# Substitutions in a minibinder against a transposase IS200-like domain-containing protein

The target is a bacterial transposase IS200-like domain-containing protein.

Target sequence: MSTFRQIYYHIVFSTKHRKPVLSIEHEDQLYKYIWGIVKNKNCKLYRINGMPDHIHLFTDLHPAVSLSSFVKDIKVSSNLWIKQSGLFPDFEEWQTGYGAFTYSEREKDMIMSYIKNQKEHHKNESFEVEYKNLLKSNRVEFDEKYLW

Starting binder sequence: DEEAAYDAFVERAFERFRELAESLPDDPPKLTPSFGFVFEEGQPGFAWLLARPADDPAAPPSIVAPLEFDPLDPEAGDALDALIDAFFDLVRQ

Backbone model:
Amino acid sequence: MSTFRQIYYHIVFSTKHRKPVLSIEHEDQLYKYIWGIVKNKNCKLYRINGMPDHIHLFTDLHPAVSLSSFVKDIKVSSNLWIKQSGLFPDFEEWQTGYGAFTYSEREKDMIMSYIKNQKEHHKNESFEVEYKNLLKSNRVEFDEKYLW
Amino acid sequence: DEEAAYDAFVERAFERFRELAESLPDDPPKLTPSFGFVFEEGQPGFAWLLARPADDPAAPPSIVAPLEFDPLDPEAGDALDALIDAFFDLVRQ
């Protein structure tokens, strides 16, 4: 099995209206729950991190798992878990939509480091700024109206 | 309903991308293709096809193919498929 054909996914999704409702105090319990969902799908979650208004995943996908069903199942199951837990009382639902980028084995460590440092890097940055930074880091020119 | 249409559109595009990426020769590729997208309810989606030198992931992409899309547009899927096909024609050179 050739490592240059392995596809890794950097997935980002946000809370409804980007409300900062995922308190850092309790986020580790949410991340552990999401890690369990990914494991049960026979996928490997390499990194999870985020801010109160969004989450980053870096993961592979089992060949039998589609990207859209993967993201949907995580959102549906974690939505229910959040509400049952009561740990995030202002959480309403996830925002419809997400972003995803594919990476190869050669890029894996760079992306994992980027995700690991989310709290430090994005302490004063919004989700919108983060998407723009990801596009710039991939050197993609874009019209900012397409992000909003 | 709108989310389901968007999910189907993205899945169609990713499956085409994966199919063509897997069709590349077994030799180490000169260019590493990647696919990215973002969408949010009530706004057009935006997708990117990028190819980078495989031996230098910090280098700028050699090929960049952006596309704005509306998954409710009946022609959007064919347009993205055509873009993905053209992108991989360049990658194979």

All structures and effects on binding described here are computed, and none has been tested experimentally.

## V38L/R52F

In the starting binder, V38 on the first strand rests against target G99 and Y131, while R52 on the second strand hydrogen-bonds to target N138. From the prediction, it seems that V38L/R52F binds less strongly than the start, which remains the running best.

The leucine keeps target Y131 but loses G99, and the phenylalanine, unable to replace arginine's hydrogen bonds, only grazes N138. Either substitution could be responsible.

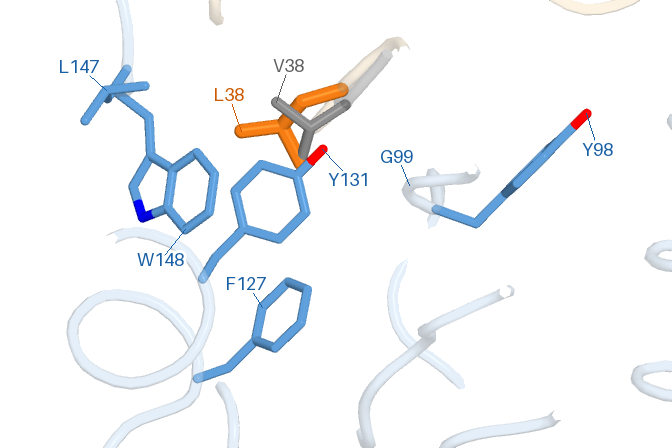
V38L near target G99 and Y131, with the old side chain in gray, the new one in orange and target residues in blue. The close-ups each come from a single predicted structure, whose polar contacts are dashed; the text follows the consensus of the predictions, so the two can differ.

## F39E

Binder F39, on the first strand, lays its ring against target G97 and Y98 and pairs with the Y98 backbone. The computed verdict on F39E is reduced binding, and phenylalanine stays.

Glutamate preserves the backbone bond but no longer packs against target Y98, and the binder's first helix gives up packing against target S66, S68 and T96 while gaining contacts elsewhere. A carboxylate, which is costly to shield from water, probably suits this surface less well than an aromatic ring.

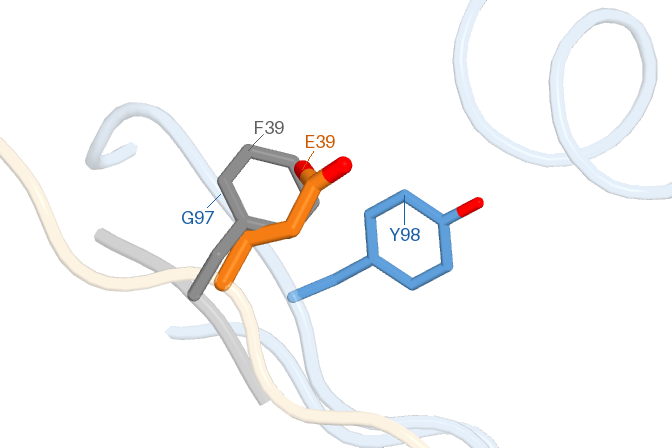
F39E beside target G97 and Y98.

## F37I

On the same binder strand, F37 contacts target L67, Y98 and A100 and shares a backbone hydrogen bond with A100. The prediction classifies F37I as affinity-enhancing, making this mutant the running best.

Isoleucine retains only the backbone bond, but binder F14 on the first helix now reaches target L67 and T102. A smaller side chain may let that helix settle against the target, and its β-branching should also favor the strand conformation.

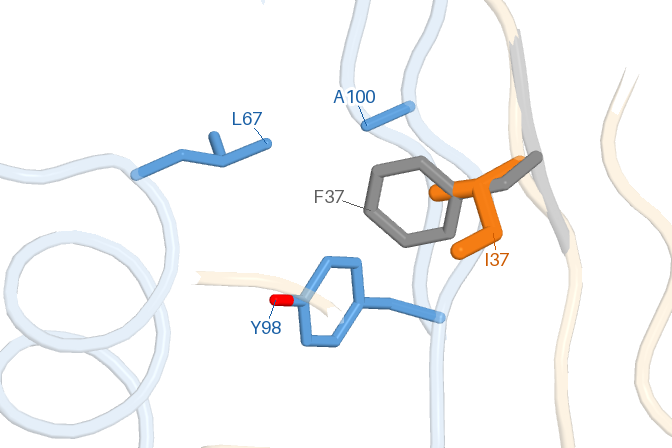
F37I with target L67, Y98 and A100.

## G36P/V38P

These substitutions flank binder I37: G36 brushes target A100 and F101, and V38 now lies against target G99, F127 and Y131. As a result of G36P/V38P, much predicted affinity is lost, and the pair is dropped.

The mutant cannot be placed reliably on the target, so its contacts are unknown. Proline lacks an amide hydrogen and restricts the backbone, so one or both substitutions probably distort the strand that pairs with the target.

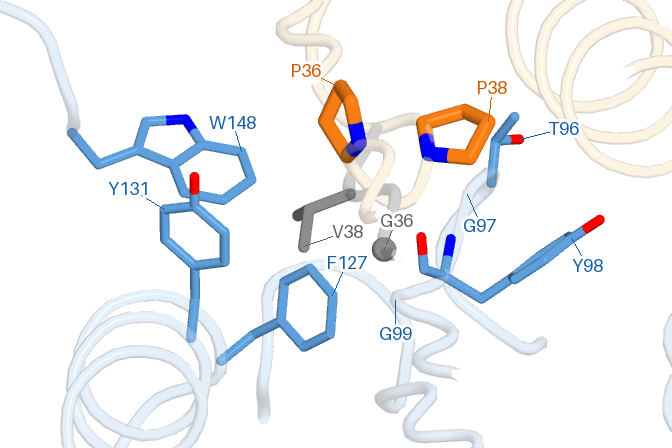
G36P/V38P laid onto the earlier design's pose, near target G99, F127 and Y131.

## E41Q

Binder E41, in the loop after the first strand, touches and hydrogen-bonds to target T96. It seems that the modeled E41Q mutant binds about as strongly as the running best, which keeps E41.

Glutamine still touches target T96 and bonds to it through the binder backbone, suggesting that the negative charge is dispensable.

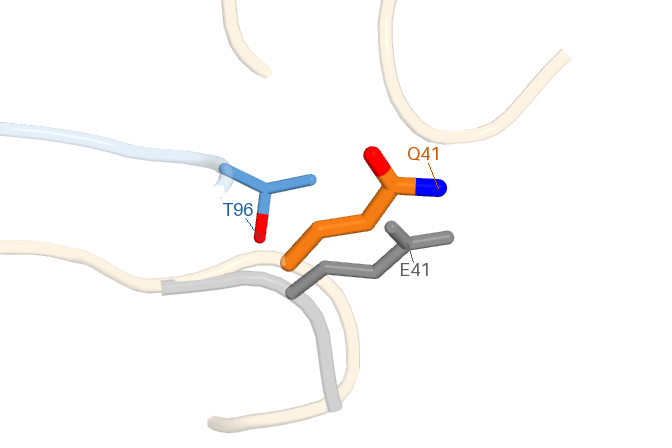
E41Q next to target T96.

## I37W

Binder I37 holds the target only through its backbone bond to A100. The predicted verdict on I37W is greatly reduced binding, so isoleucine is retained.

Tryptophan keeps that bond and adds packing against target A100, while binder E40 loses a hydrogen bond to target Q95. These changes hardly explain so large a decline. However, the ranking of isoleucine above phenylalanine above tryptophan suggests that bulk here interferes with the fit.

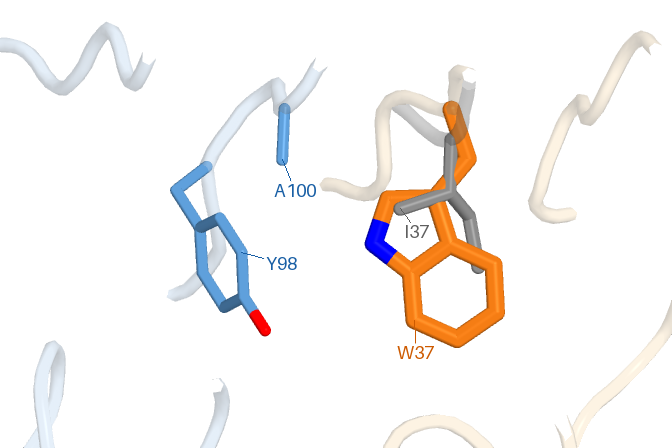
I37W beside target Y98 and A100.

## A21V/F39W

Binder A21, on the first helix, makes only glancing contact with target R5 and I7, while binder F39 covers target G97 and Y98. A21V/F39W is classified as affinity-enhancing in the prediction, and both substitutions join F37I in the running best.

Valine packs against target R5 and I7, and binder F17 also gains contact with I7. Tryptophan keeps the backbone bond to target Y98 while its ring lies over T96 and G97. Added nonpolar surface plausibly helps at either site, but the two contributions cannot be separated.

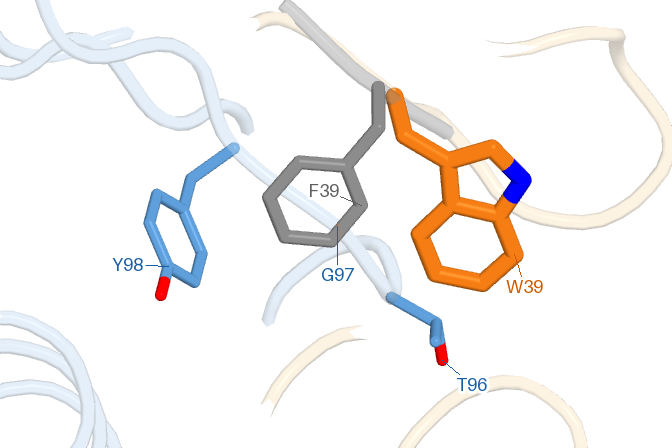
F39W with target T96, G97 and Y98.

## G36H

Lacking a side chain, G36 on the binder's first strand only skims target A100 and F101. As a result of G36H, predicted affinity is neither gained nor lost, and glycine stays.

Histidine reaches target F101 and N138, and binder V38 and L50 gain packing, but binder F14 loses target A100. The site evidently has room for a larger residue, although filling it brings no net benefit.

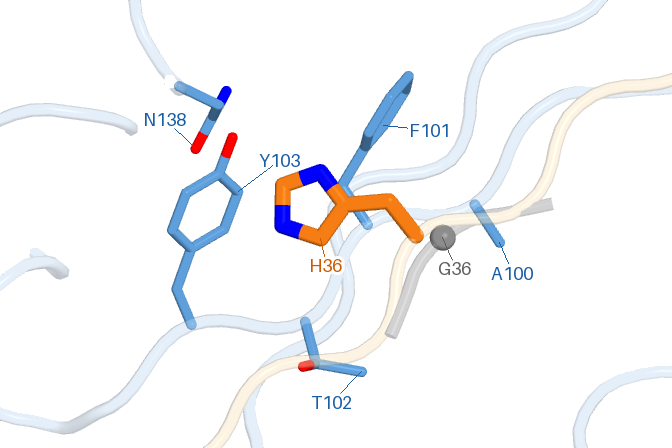
G36H among target A100, F101 and N138.

## F46R

Binder F46, on the second strand, leans on L147 near the target's C-terminus. The F46R mutant seems, by prediction, to bind about as strongly as the running best and is not carried forward.

Arginine instead packs against target E128 and forms a salt bridge with it. The ion pair may roughly repay the lost hydrophobic contact, or the position may simply contribute little.

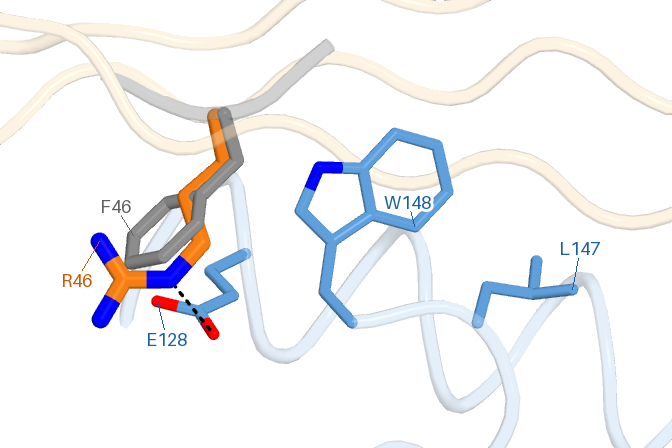
F46R with target E128, L147 and W148.

## Y6F

On the binder's first helix, Y6 rests against target Y98 and hydrogen-bonds to its backbone. The computed verdict on Y6F is unchanged binding, so tyrosine remains.

Removing the hydroxyl eliminates the hydrogen bond but preserves the ring contact. That bond probably offers little advantage over the bonds both partners could make with water.

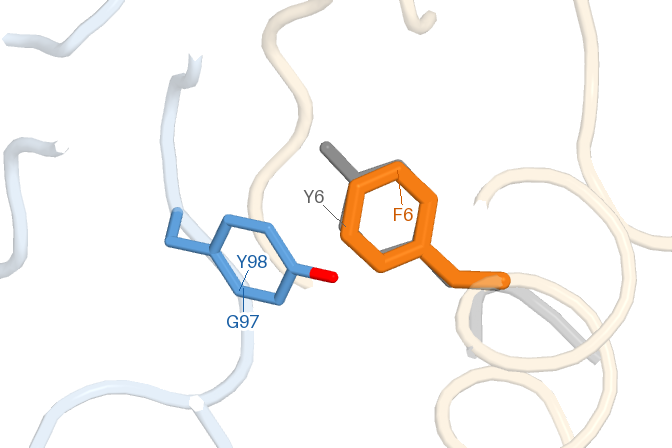
Y6F near target G97 and Y98.

## V10Y

One helical turn along, binder V10 nestles among target L67, S68 and Y98. The prediction classifies V10Y as strongly affinity-reducing, and the mutant is set aside.

Tyrosine loses valine's partners and meets target K16 instead. Further along the helix, binder F14 loses target L67 and A100, and binder V21 loses target I7. The ring is probably too large for the space valine fills and displaces the helix.

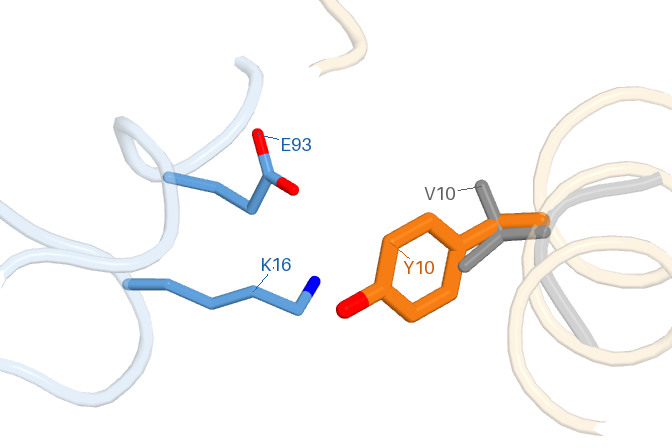
V10Y near target K16 and E93, with the old binder laid onto the new pose.

## W48V

W48, on the binder's second strand, touches target F101 and L135 in the starting design but has no consistent partner in the running best. With W48V, computed affinity is neither gained nor lost, and tryptophan is kept.

Valine just grazes target F101. Binder F46 gains contact with target L135, while binder E11 loses its hydrogen bond to target S68. The large ring appears to add little to this interface.

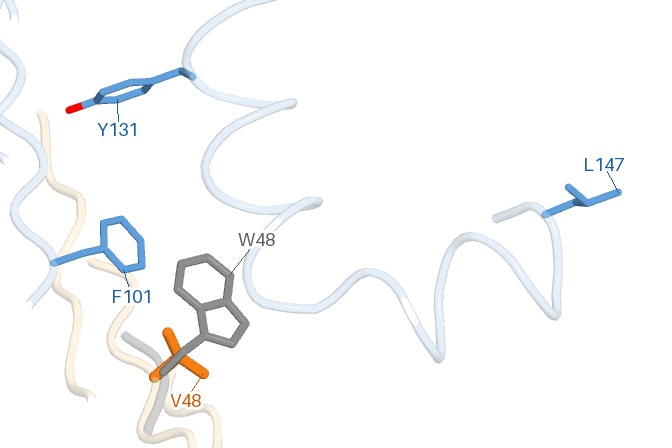
W48V with target F101, Y131 and L147.

## E40K

Binder E40, at the end of the first strand, forms a salt bridge with target R18 and lies against target Q95. It seems from the model that E40K binds about as strongly as the running best, which is left as it is.

Lysine loses the salt bridge but still touches target Q95, and binder D7, L50 and R52 gain contacts. Either these compensate, or the ion pair is worth little, as is common for those exposed to water.

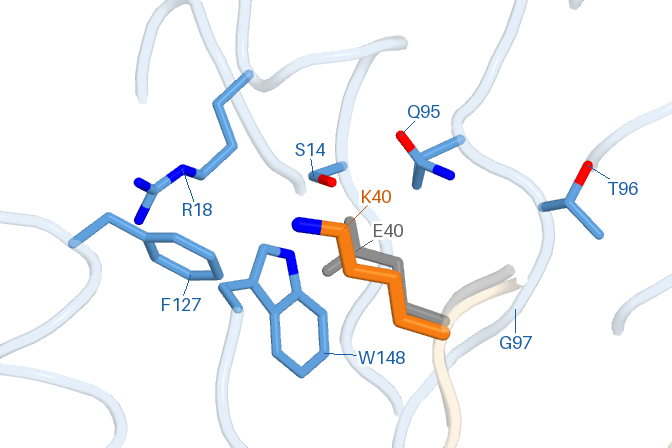
E40K near target R18 and Q95.

## F35L

Early in the binder's first strand, F35 hydrogen-bonds to target T102 through its backbone. The predicted verdict on F35L is improved binding, and this mutant becomes the running best.

Leucine keeps the same bonds. Neighboring binder S34 now also hydrogen-bonds to target T102, and binder V38 gains target F101, although binder V10 loses target S68. The benefit is probably indirect, with the smaller side chain letting the strand sit more favorably.

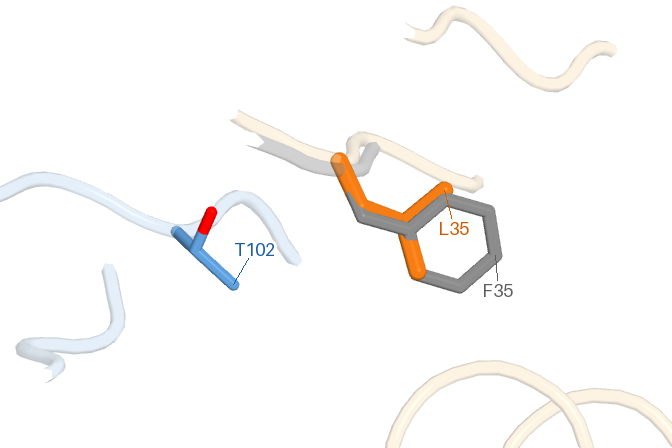
F35L beside target T102.

## A65L

A65, on the binder's third strand, makes no lasting contact with the target. A65L is classified as affinity-neutral in the prediction and is not adopted.

Leucine likewise finds no stable partner, so the position probably lies outside the interface. New packing by binder L50 and R52 against target V140 and N138 brings no evident advantage.

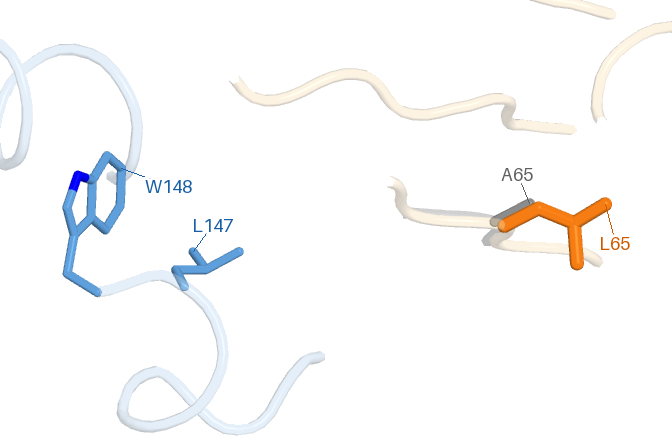
A65L with target L147 and W148.

## A21V/F35L/F37I/F39W

The best design overall carries these four substitutions. It is predicted to bind far better than the start, and its interface is modeled with confidence.

Final binder sequence: DEEAAYDAFVERAFERFRELVESLPDDPPKLTPSLGIVWEEGQPGFAWLLARPADDPAAPPSIVAPLEFDPLDPEAGDALDALIDAFFDLVRQ

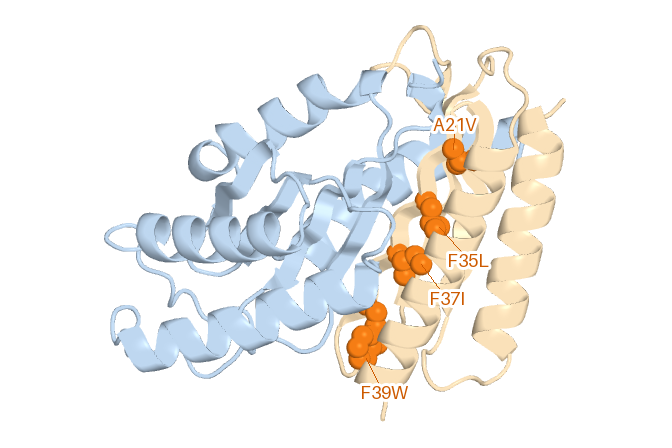
The final complex, with the target in pale blue, the binder in pale orange and the side chains that differ from the start as orange spheres.

## What the target wants from a binder

The predictions favor a binder strand that pairs with the target's backbone, with binder positions 35, 37, 39 and 41 bonding to target T102, A100, Y98 and T96, respectively. Aliphatic side chains do better than aromatic ones at 35 and 37, namely leucine and isoleucine, whereas 39 prefers an aromatic ring to glutamate.

The binder's first helix supplies the other main surface. A compact valine at 10 fits against target L67 and Y98, and binder F14 covers target Y9, L67, A100 and T102. Valine at 21, against target R5 and I7, is favored in combination with tryptophan at 39.

Charge changes at binder positions 40, 41 and 46 make little predicted difference, as do the hydroxyl at 6 and the large ring at 48. The predictions argue against bulky rings at 10 and 37, prolines at 36 and 38 together, an acidic residue at 39, and the V38L/R52F pair.